# A minibinder against 5-hydroxyisourate hydrolase

The surface covered by this 94-residue minibinder was made up of strands and loops of bacterial 5-hydroxyisourate hydrolase, drawn mainly from a turn near the enzyme's N-terminus and from its C-terminal strand and tail.

Target sequence: MKRLTTHVLDTAKGKPGSNIKIELYSLQNGRELIKTLTTNSDGRTDEPLLEGDAFNHGQWELVFHVGNYFSETQNTDATMPFLDEIPLRFSISSDAHYHVPLLVSPWSYSTYRGS

Starting binder: ENPTFEDLESVKAYLFLRTPVENGDALIEVRVYRYKGRDYVIINYYFATREAAEKRLAYLKENGNSEDMLAIGEVKRSKKNPDRFYVSLLWGNV

Folding the sequences together gives this model.
Amino acid sequence: MKRLTTHVLDTAKGKPGSNIKIELYSLQNGRELIKTLTTNSDGRTDEPLLEGDAFNHGQWELVFHVGNYFSETQNTDATMPFLDEIPLRFSISSDAHYHVPLLVSPWSYSTYRGS
Amino acid sequence: ENPTFEDLESVKAYLFLRTPVENGDALIEVRVYRYKGRDYVIINYYFATREAAEKRLAYLKENGNSEDMLAIGEVKRSKKNPDRFYVSLLWGNV
Repeated sequence: MKRLTTHVLDTAKGKPGSNIKIELYSLQNGRELIKTLTTNSDGRTDEPLLEGDAFNHGQWELVFHVGNYFSETQNTDATMPFLDEIPLRFSISSDAHYHVPLLVSPWSYSTYRGS
Repeated sequence: ENPTFEDLESVKAYLFLRTPVENGDALIEVRVYRYKGRDYVIINYYFATREAAEKRLAYLKENGNSEDMLAIGEVKRSKKNPDRFYVSLLWGNV
């Protein structure tokens, strides 16, 4: 089923990244906010970021707000965190499941197209 | 059937990240493996002493309450850097 999903893994603590705000933007006609979600206790969202008629080919951006998460869970600097907003830009070019997880610590992050 | 650490070590990782820990002496290595159509993550936490690695192991065992946490390995000495010790965490359902 065609959809966009994500999963946040906190690699520093070895735990799901819960209560992290995620914004989804479409980049087709300027930068337009489409959806805002918060990760649940499993580090996932309770619904797909895109599904059904909202799922369209094009350029997309996810923004993960990790600064407050790390300040609250790992005592990093709340006023000037090293990683605060993490933007991930990617293309959807087929009717498929796109899973875009974020592996993150206070000092680095990685993403990839999951399965 | 979930893979073991040994199963995944026999497969080439397709994502590798090393992160020094700010204001700490731990190093984090993250490897993502695709095994039988699913993705798995091994995280290695490196420390300068066995005692620090044992503390991390105890922390992971006490705070590991996710269904995605499939295994925690015992403390080992690094073959590449014998002055370092590490503990491994295996995640599924990434």

All structures and outcomes here were computed rather than measured, and real binding may differ.

At the start, the binder's first strand lay against target Trp107, Ser108 and Tyr112. Binder Ile28, Val30, Ile43, Tyr45 and Arg56 gathered around the target's turn at Thr11 and Ala12, while binder Asp39 held target Ser115 and binder Asp68 paired with target Arg44. Each mutant was made from and compared with the template, the best design so far, and only mutants that improved on it were carried forward.

## 1. Leu60Lys + Leu89Pro

Leu60Lys + Leu89Pro was predicted to bind much more weakly. Binder Leu60 had grazed target Lys13, and binder Leu89 had rested on target Gly14. The mutant could not be placed reliably on the target. Proline lacks a backbone NH and may have disrupted the fifth strand, but its effect was not isolated.

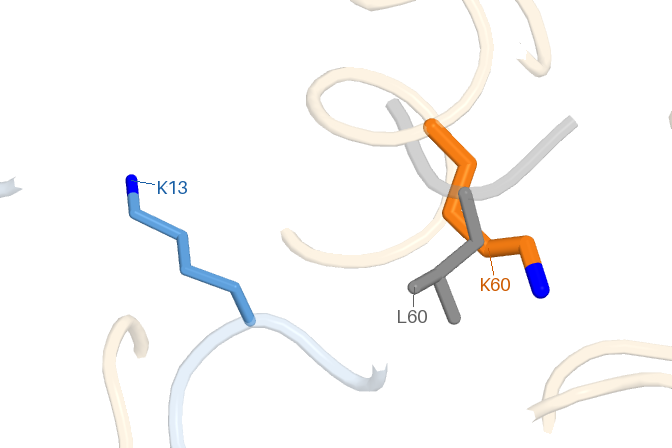
Leu60Lys, with the old side chain in gray, the new one in orange and target Lys13 in blue. The close-ups each come from a single predicted structure, whose polar contacts are dashed; the discussion ignores those that don't recur across predictions.

## 2. Val30Lys

Val30Lys was also predicted to bind far more weakly. In the second strand, valine had packed against target Thr11, whereas lysine reached target Leu103 and hydrogen-bonded to Ser110. Packing was lost elsewhere at target Ala12 and Trp107, suggesting that a long, charged side chain fitted poorly here.

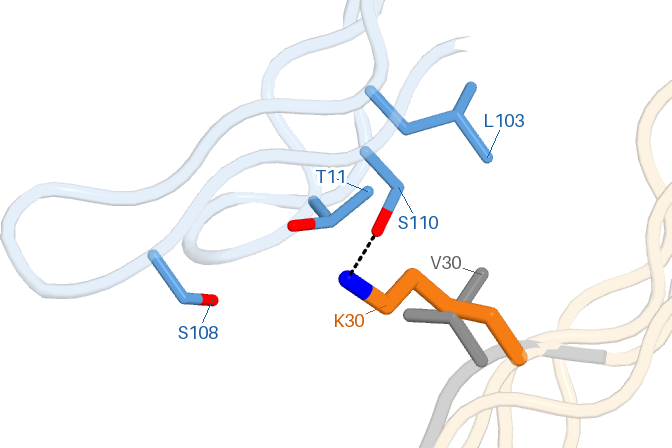
Val30Lys with target Thr11, Leu103, Ser108 and Ser110.

## 3. Glu22Asp

Glu22Asp left predicted binding about the same. This loop glutamate had only brushed target Trp107, so little seemed to be sacrificed when the shorter aspartate made no lasting contact.

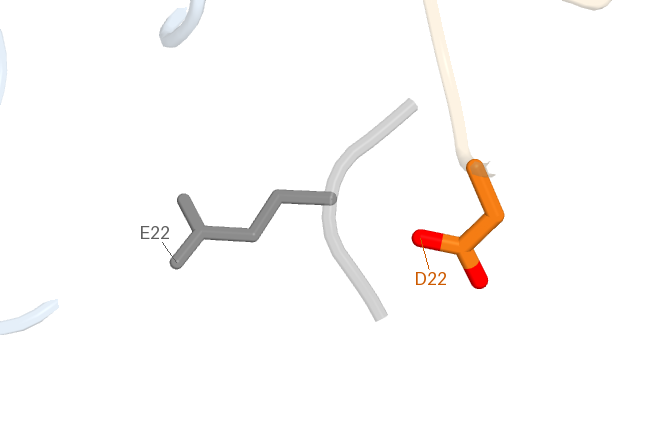
Glu22Asp, with the old binder superimposed on the new pose and no target residue near enough to draw.

## 4. Pro20Lys + Val30Tyr + Arg56Leu

Pro20Lys + Val30Tyr + Arg56Leu was expected to bind much more weakly. Binder Tyr30 kept the contact with target Thr11, added Leu103 and hydrogen-bonded to Ser110. However, leucine in the second helix could not replace the hydrogen bond from binder Arg56 to the backbone of target Ala12. Binder Lys20 made no stable contact, and neighboring Thr19 lost its bond to target Ser108. Crowding at position 30 and the missing bonds could each have contributed.

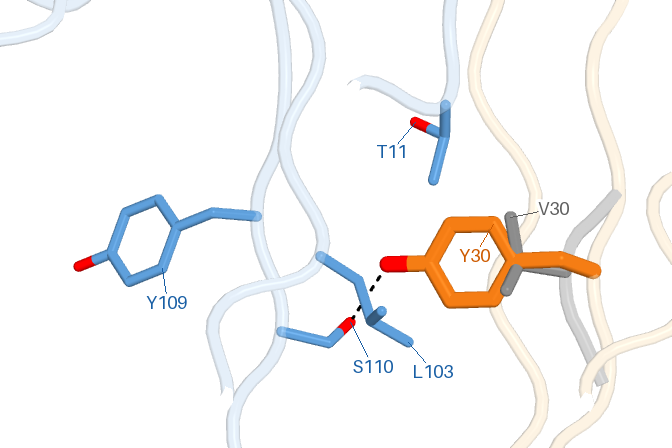
Val30Tyr with target Thr11, Leu103, Tyr109 and Ser110.

## 5. Arg38Thr

Arg38Thr made little difference to predicted binding. The third-strand arginine had been at the edge of contact with target Ser115, and threonine stayed clear of the target. Binder Tyr45 also stopped packing against target Ala12, without evident cost.

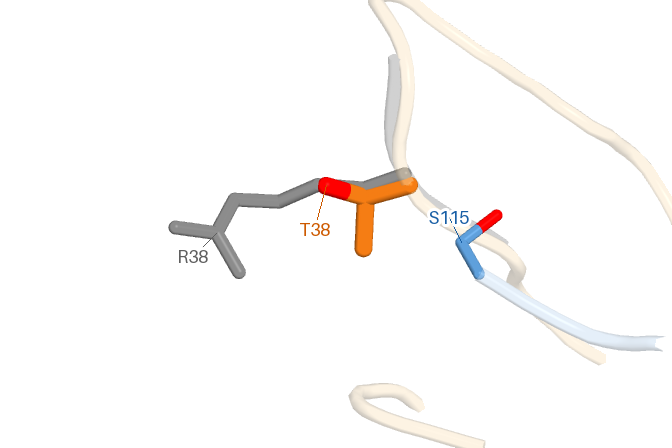
Arg38Thr with target Ser115.

## 6. Val21Trp

Val21Trp was predicted to bind about as tightly as the template. Both side chains lay against target Trp107 from a binder loop. Any benefit of the larger ring may have been offset, since binder Thr19 lost its packing on target Trp107 and its bond to Ser108, and binder Trp91 left target Gly14.

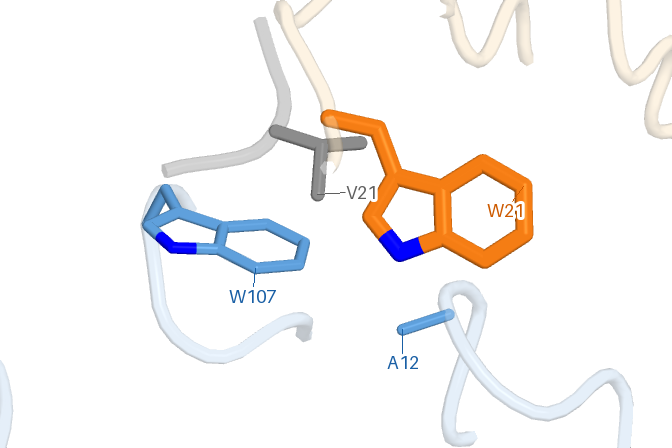
Val21Trp with target Ala12 and Trp107.

## 7. Tyr45Glu + Arg56Ser + Asp68Asn

With Tyr45Glu + Arg56Ser + Asp68Asn, the binder was predicted to bind more weakly. Its third-strand Tyr45 had hydrogen-bonded to the backbone of target Thr11 and Gly14, but glutamate scarcely reached Thr11. Serine lost the bond to target Ala12, and the neutral asparagine lay against target Leu9 instead of forming a salt bridge with Arg44. The binder also shifted, so no single loss could be blamed.

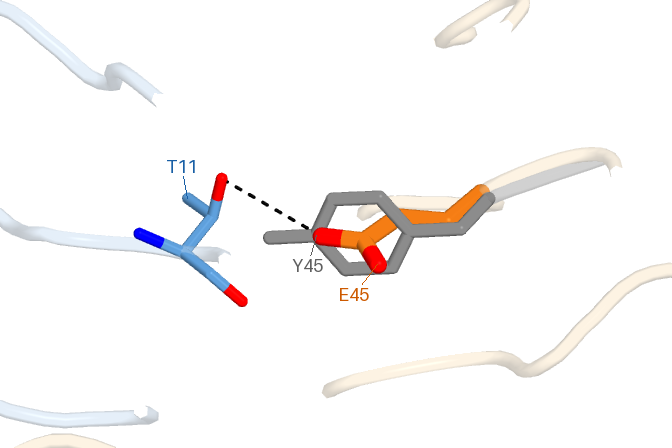
Tyr45Glu with target Thr11, the old binder superimposed on the new pose.

## 8. Leu17His + Asp39Leu + Tyr59Trp

Predicted binding was essentially unchanged by Leu17His + Asp39Leu + Tyr59Trp. Histidine lost the faint contacts of binder Leu17 with the target's C-terminal strand. Binder Leu39, in the third strand, exchanged hydrogen bonds to target Ser115 for packing against Tyr112 and Gly114. Binder Trp59 settled on target Lys13 and Lys15, which tyrosine had only skimmed. Together with rearranged contacts along the binder's first strand, these gains and losses may have balanced.

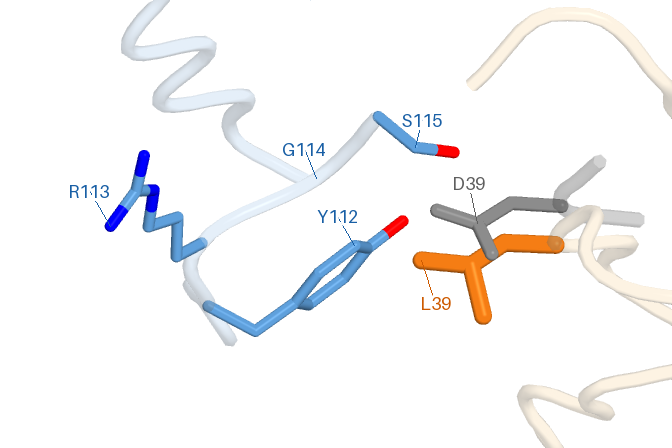
Asp39Leu with target Tyr112, Arg113, Gly114 and Ser115.

## 9. Pro20Val + Ile28Tyr + Tyr45Ile

Pro20Val + Ile28Tyr + Tyr45Ile was predicted to bind far more weakly. Binder Tyr28, in the second strand, extended its packing from target Ala12 to Thr11 and Trp107, but neither Val20 nor Ile45 of the binder engaged the target. The hydrogen bonds of binder Tyr45 and Thr19 disappeared, and the added packing apparently could not compensate.

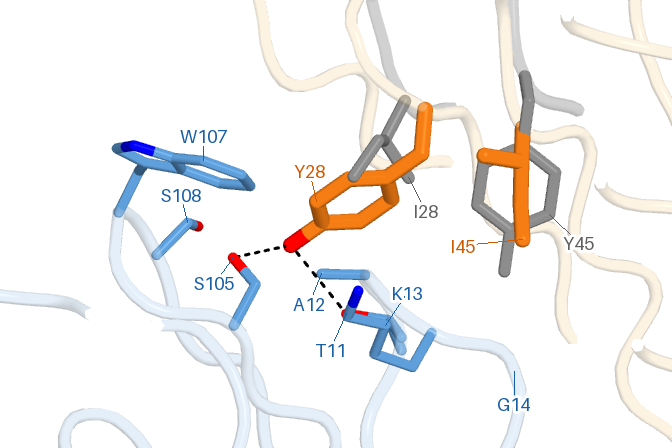
Ile28Tyr and Tyr45Ile with target Thr11 to Gly14, Ser105, Trp107 and Ser108.

## 10. Ala26Met + Gly64Ile + Glu67Lys

Ala26Met + Gly64Ile + Glu67Lys was predicted to bind more tightly and became the template. None of these binder loop positions had made a stable contact, and now only Lys67 did, through a salt bridge with target Asp42. Binder Tyr59 also gained a hydrogen bond to the backbone of target Lys13. Reversing the charge near an acidic residue was a plausible cause, although it was not tested alone.

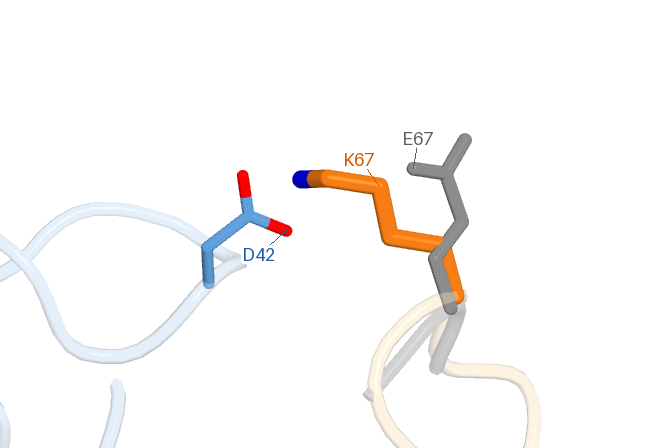
Glu67Lys with target Asp42.

## 11. Leu17Gln

Leu17Gln tightened predicted binding and was carried forward. Leucine in the first strand had made only glancing contact with target Ser108, Tyr109 and Ser110. Glutamine hydrogen-bonded to both serines and to the tyrosine's backbone, and binder Leu15 gained packing against target Ser110. An amide, able both to donate and to accept hydrogen bonds, appeared to suit this polar stretch better than leucine or the histidine tried earlier.

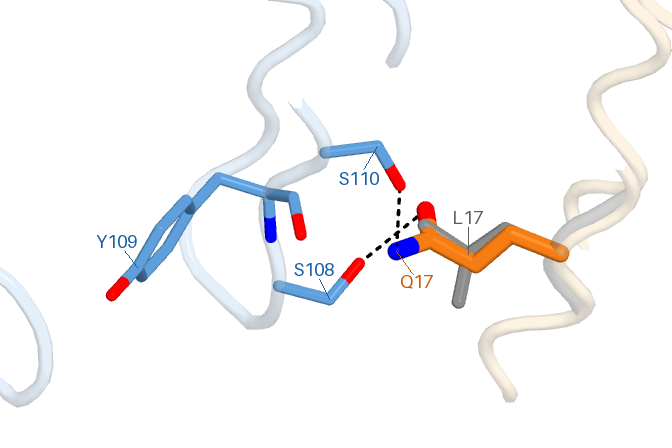
Leu17Gln with target Ser108, Tyr109 and Ser110.

## 12. Glu9Gln + Leu89Gln

Glu9Gln + Leu89Gln was expected to bind more tightly, and both mutations entered the template. Binder Gln89 preserved leucine's packing against target Gly14 and added a hydrogen bond to its backbone, which glycine leaves accessible. Binder Arg34 and Ile64 gained packing against target Ser115 and Lys15, respectively. Binder position 9, in the first helix, had no stable contact before or after, making Gln89 the likelier, though unproven, contributor.

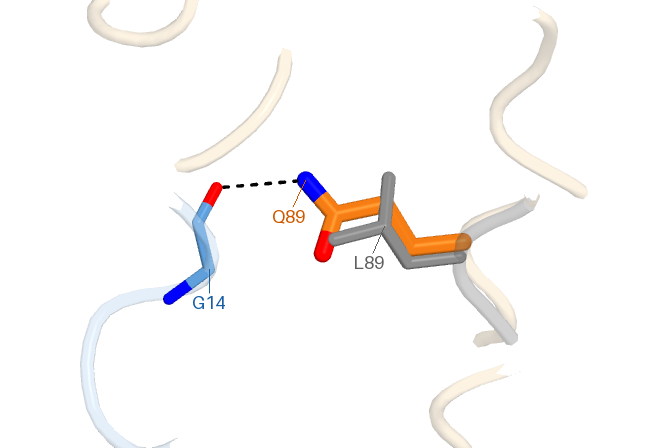
Leu89Gln with target Gly14.

## 13. Arg56Thr + Asn93Leu

Arg56Thr + Asn93Leu was predicted to bind much more weakly. The short threonine lost arginine's bond to the backbone of target Ala12. Near the binder's C-terminus, Leu93 packed against target His7, but the bond from its own backbone to target Arg44 was gone. Either loss may have mattered.

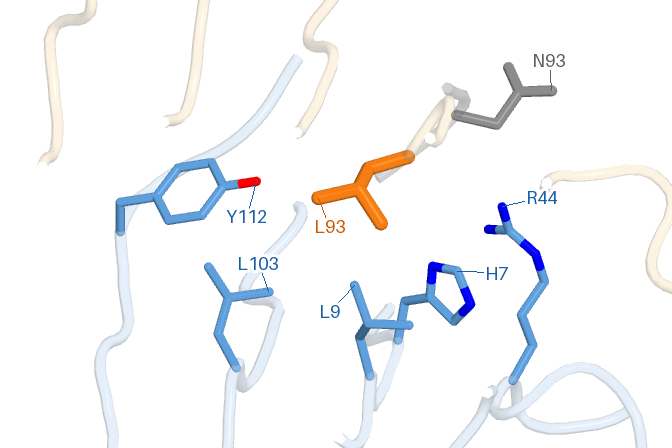
Asn93Leu with target His7, Leu9, Arg44, Leu103 and Tyr112.

## 14. Leu15Ile + Leu60Gly

Leu15Ile + Leu60Gly greatly weakened predicted binding. Binder Ile15 kept target Ser110 but exchanged Tyr112 for Leu103, while binder Gly60 lost light contacts with target Lys13 and Gly14. The binder shifted, and its Gln17 traded bonds with target Tyr109 and Ser110 for bonds with Thr11 and Leu103. Altered branching in the strand or a helix loosened by glycine could have caused the movement.

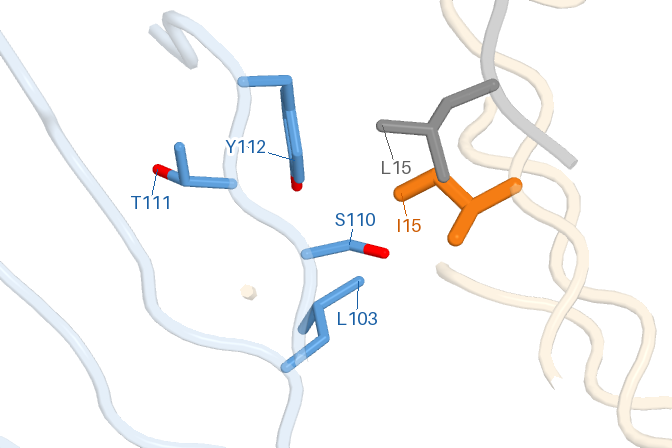
Leu15Ile with target Leu103, Ser110, Thr111 and Tyr112.

## 15. Tyr59Glu

Tyr59Glu was predicted to bind about as well as the template. The second-helix tyrosine had packed against target Lys13 and bonded to its backbone, whereas glutamate found no stable partner. Those contacts were either dispensable or offset by packing that returned at target Leu9 and Thr11.

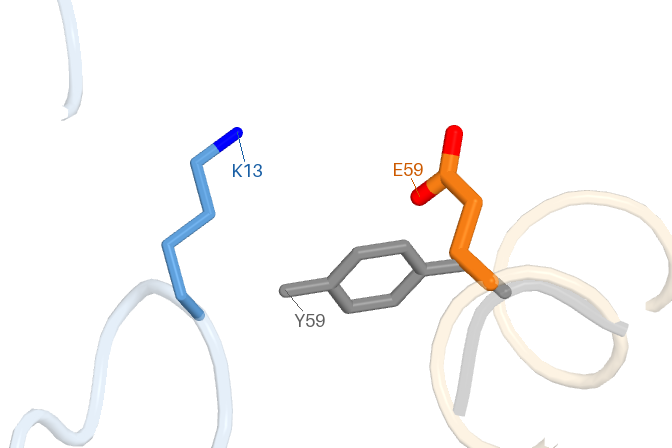
Tyr59Glu with target Lys13.

## 16. Asp39Arg + Arg56Tyr + Gln89Arg

Asp39Arg + Arg56Tyr + Gln89Arg was expected to bind far more weakly. Binder Tyr56 and Arg89 retained hydrogen bonds to the backbone of target Ala12 and Gly14, respectively, although Arg89 no longer packed there. Binder Arg39 lay against target Gly114 without aspartate's bonds to Ser115, and binder Arg34 lost contacts with the same tail. Repulsion between these two arginines was one possible, untested explanation.

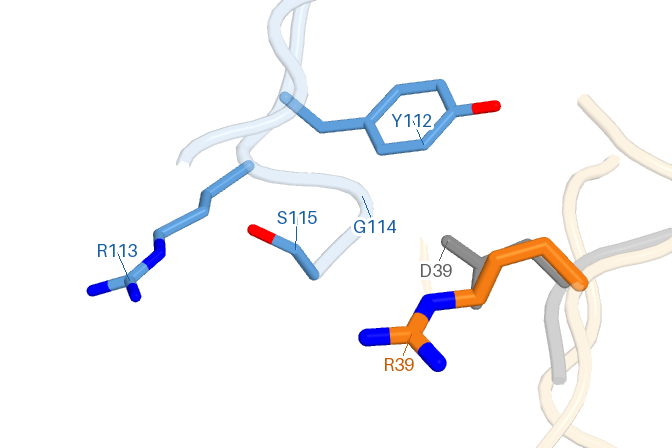
Asp39Arg with target Tyr112, Arg113, Gly114 and Ser115.

## 17. Glu22Arg + Arg34Gln + Gln89Asp

Glu22Arg + Arg34Gln + Gln89Asp was predicted to bind much more weakly. Binder position 22 remained marginal beside target Trp107. In the second strand, glutamine lost the hydrogen bonds from binder Arg34 to target Ser115 and the Arg113 backbone. Binder Asp89 hardly reached target Gly14, to which binder Tyr45 also lost its bond. The shorter side chains may thus have loosened both the tail and the turn.

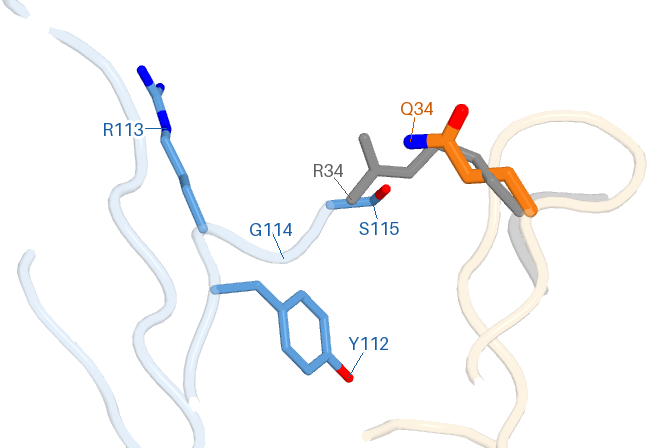
Arg34Gln with target Tyr112, Arg113, Gly114 and Ser115.

## The resulting design

The best design was mutant 12, which carried Glu9Gln + Leu17Gln + Ala26Met + Gly64Ile + Glu67Lys + Leu89Gln. It was predicted to bind much more tightly than the starting binder, with a confidently modelled interface.

Final binder: ENPTFEDLQSVKAYLFQRTPVENGDMLIEVRVYRYKGRDYVIINYYFATREAAEKRLAYLKENINSKDMLAIGEVKRSKKNPDRFYVSQLWGNV

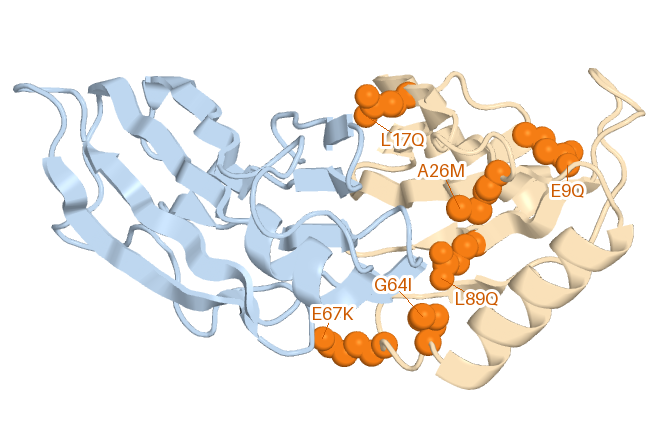
The final complex, with the target in pale blue, the binder in pale orange and the side chains that differ from the start as orange spheres.

## What the predictions favored

The predictions favored polar side chains matched to the target's backbone and serines. The clearest case was binder Gln17, facing target Ser108 to Ser110, which improved predicted binding by itself. Binder Gln89 at target Gly14 and binder Lys67 at target Asp42 were favored in combination with other mutations.

Binder Tyr45 and Arg56 at the target's turn, binder Arg34 at its tail, and binder Asp68 and Asn93 at target Arg44 appeared worth keeping. Every mutant that replaced one fared worse, although always with other changes present. Binder Leu15, Ile28 and the compact Val30 supplied nonpolar packing, as did the unmutated Trp91, while binder positions 21, 22, 38 and 59 tolerated the substitutions tried.

The predictions argued against long or bulky side chains at binder position 30 and, less directly, against proline or charge at 89, arginine at 39, and lysine or glycine at 60. Extra packing gained at the expense of existing hydrogen bonds was at best neutral, whereas each improved mutant added a hydrogen bond or salt bridge and left most of the packing in place.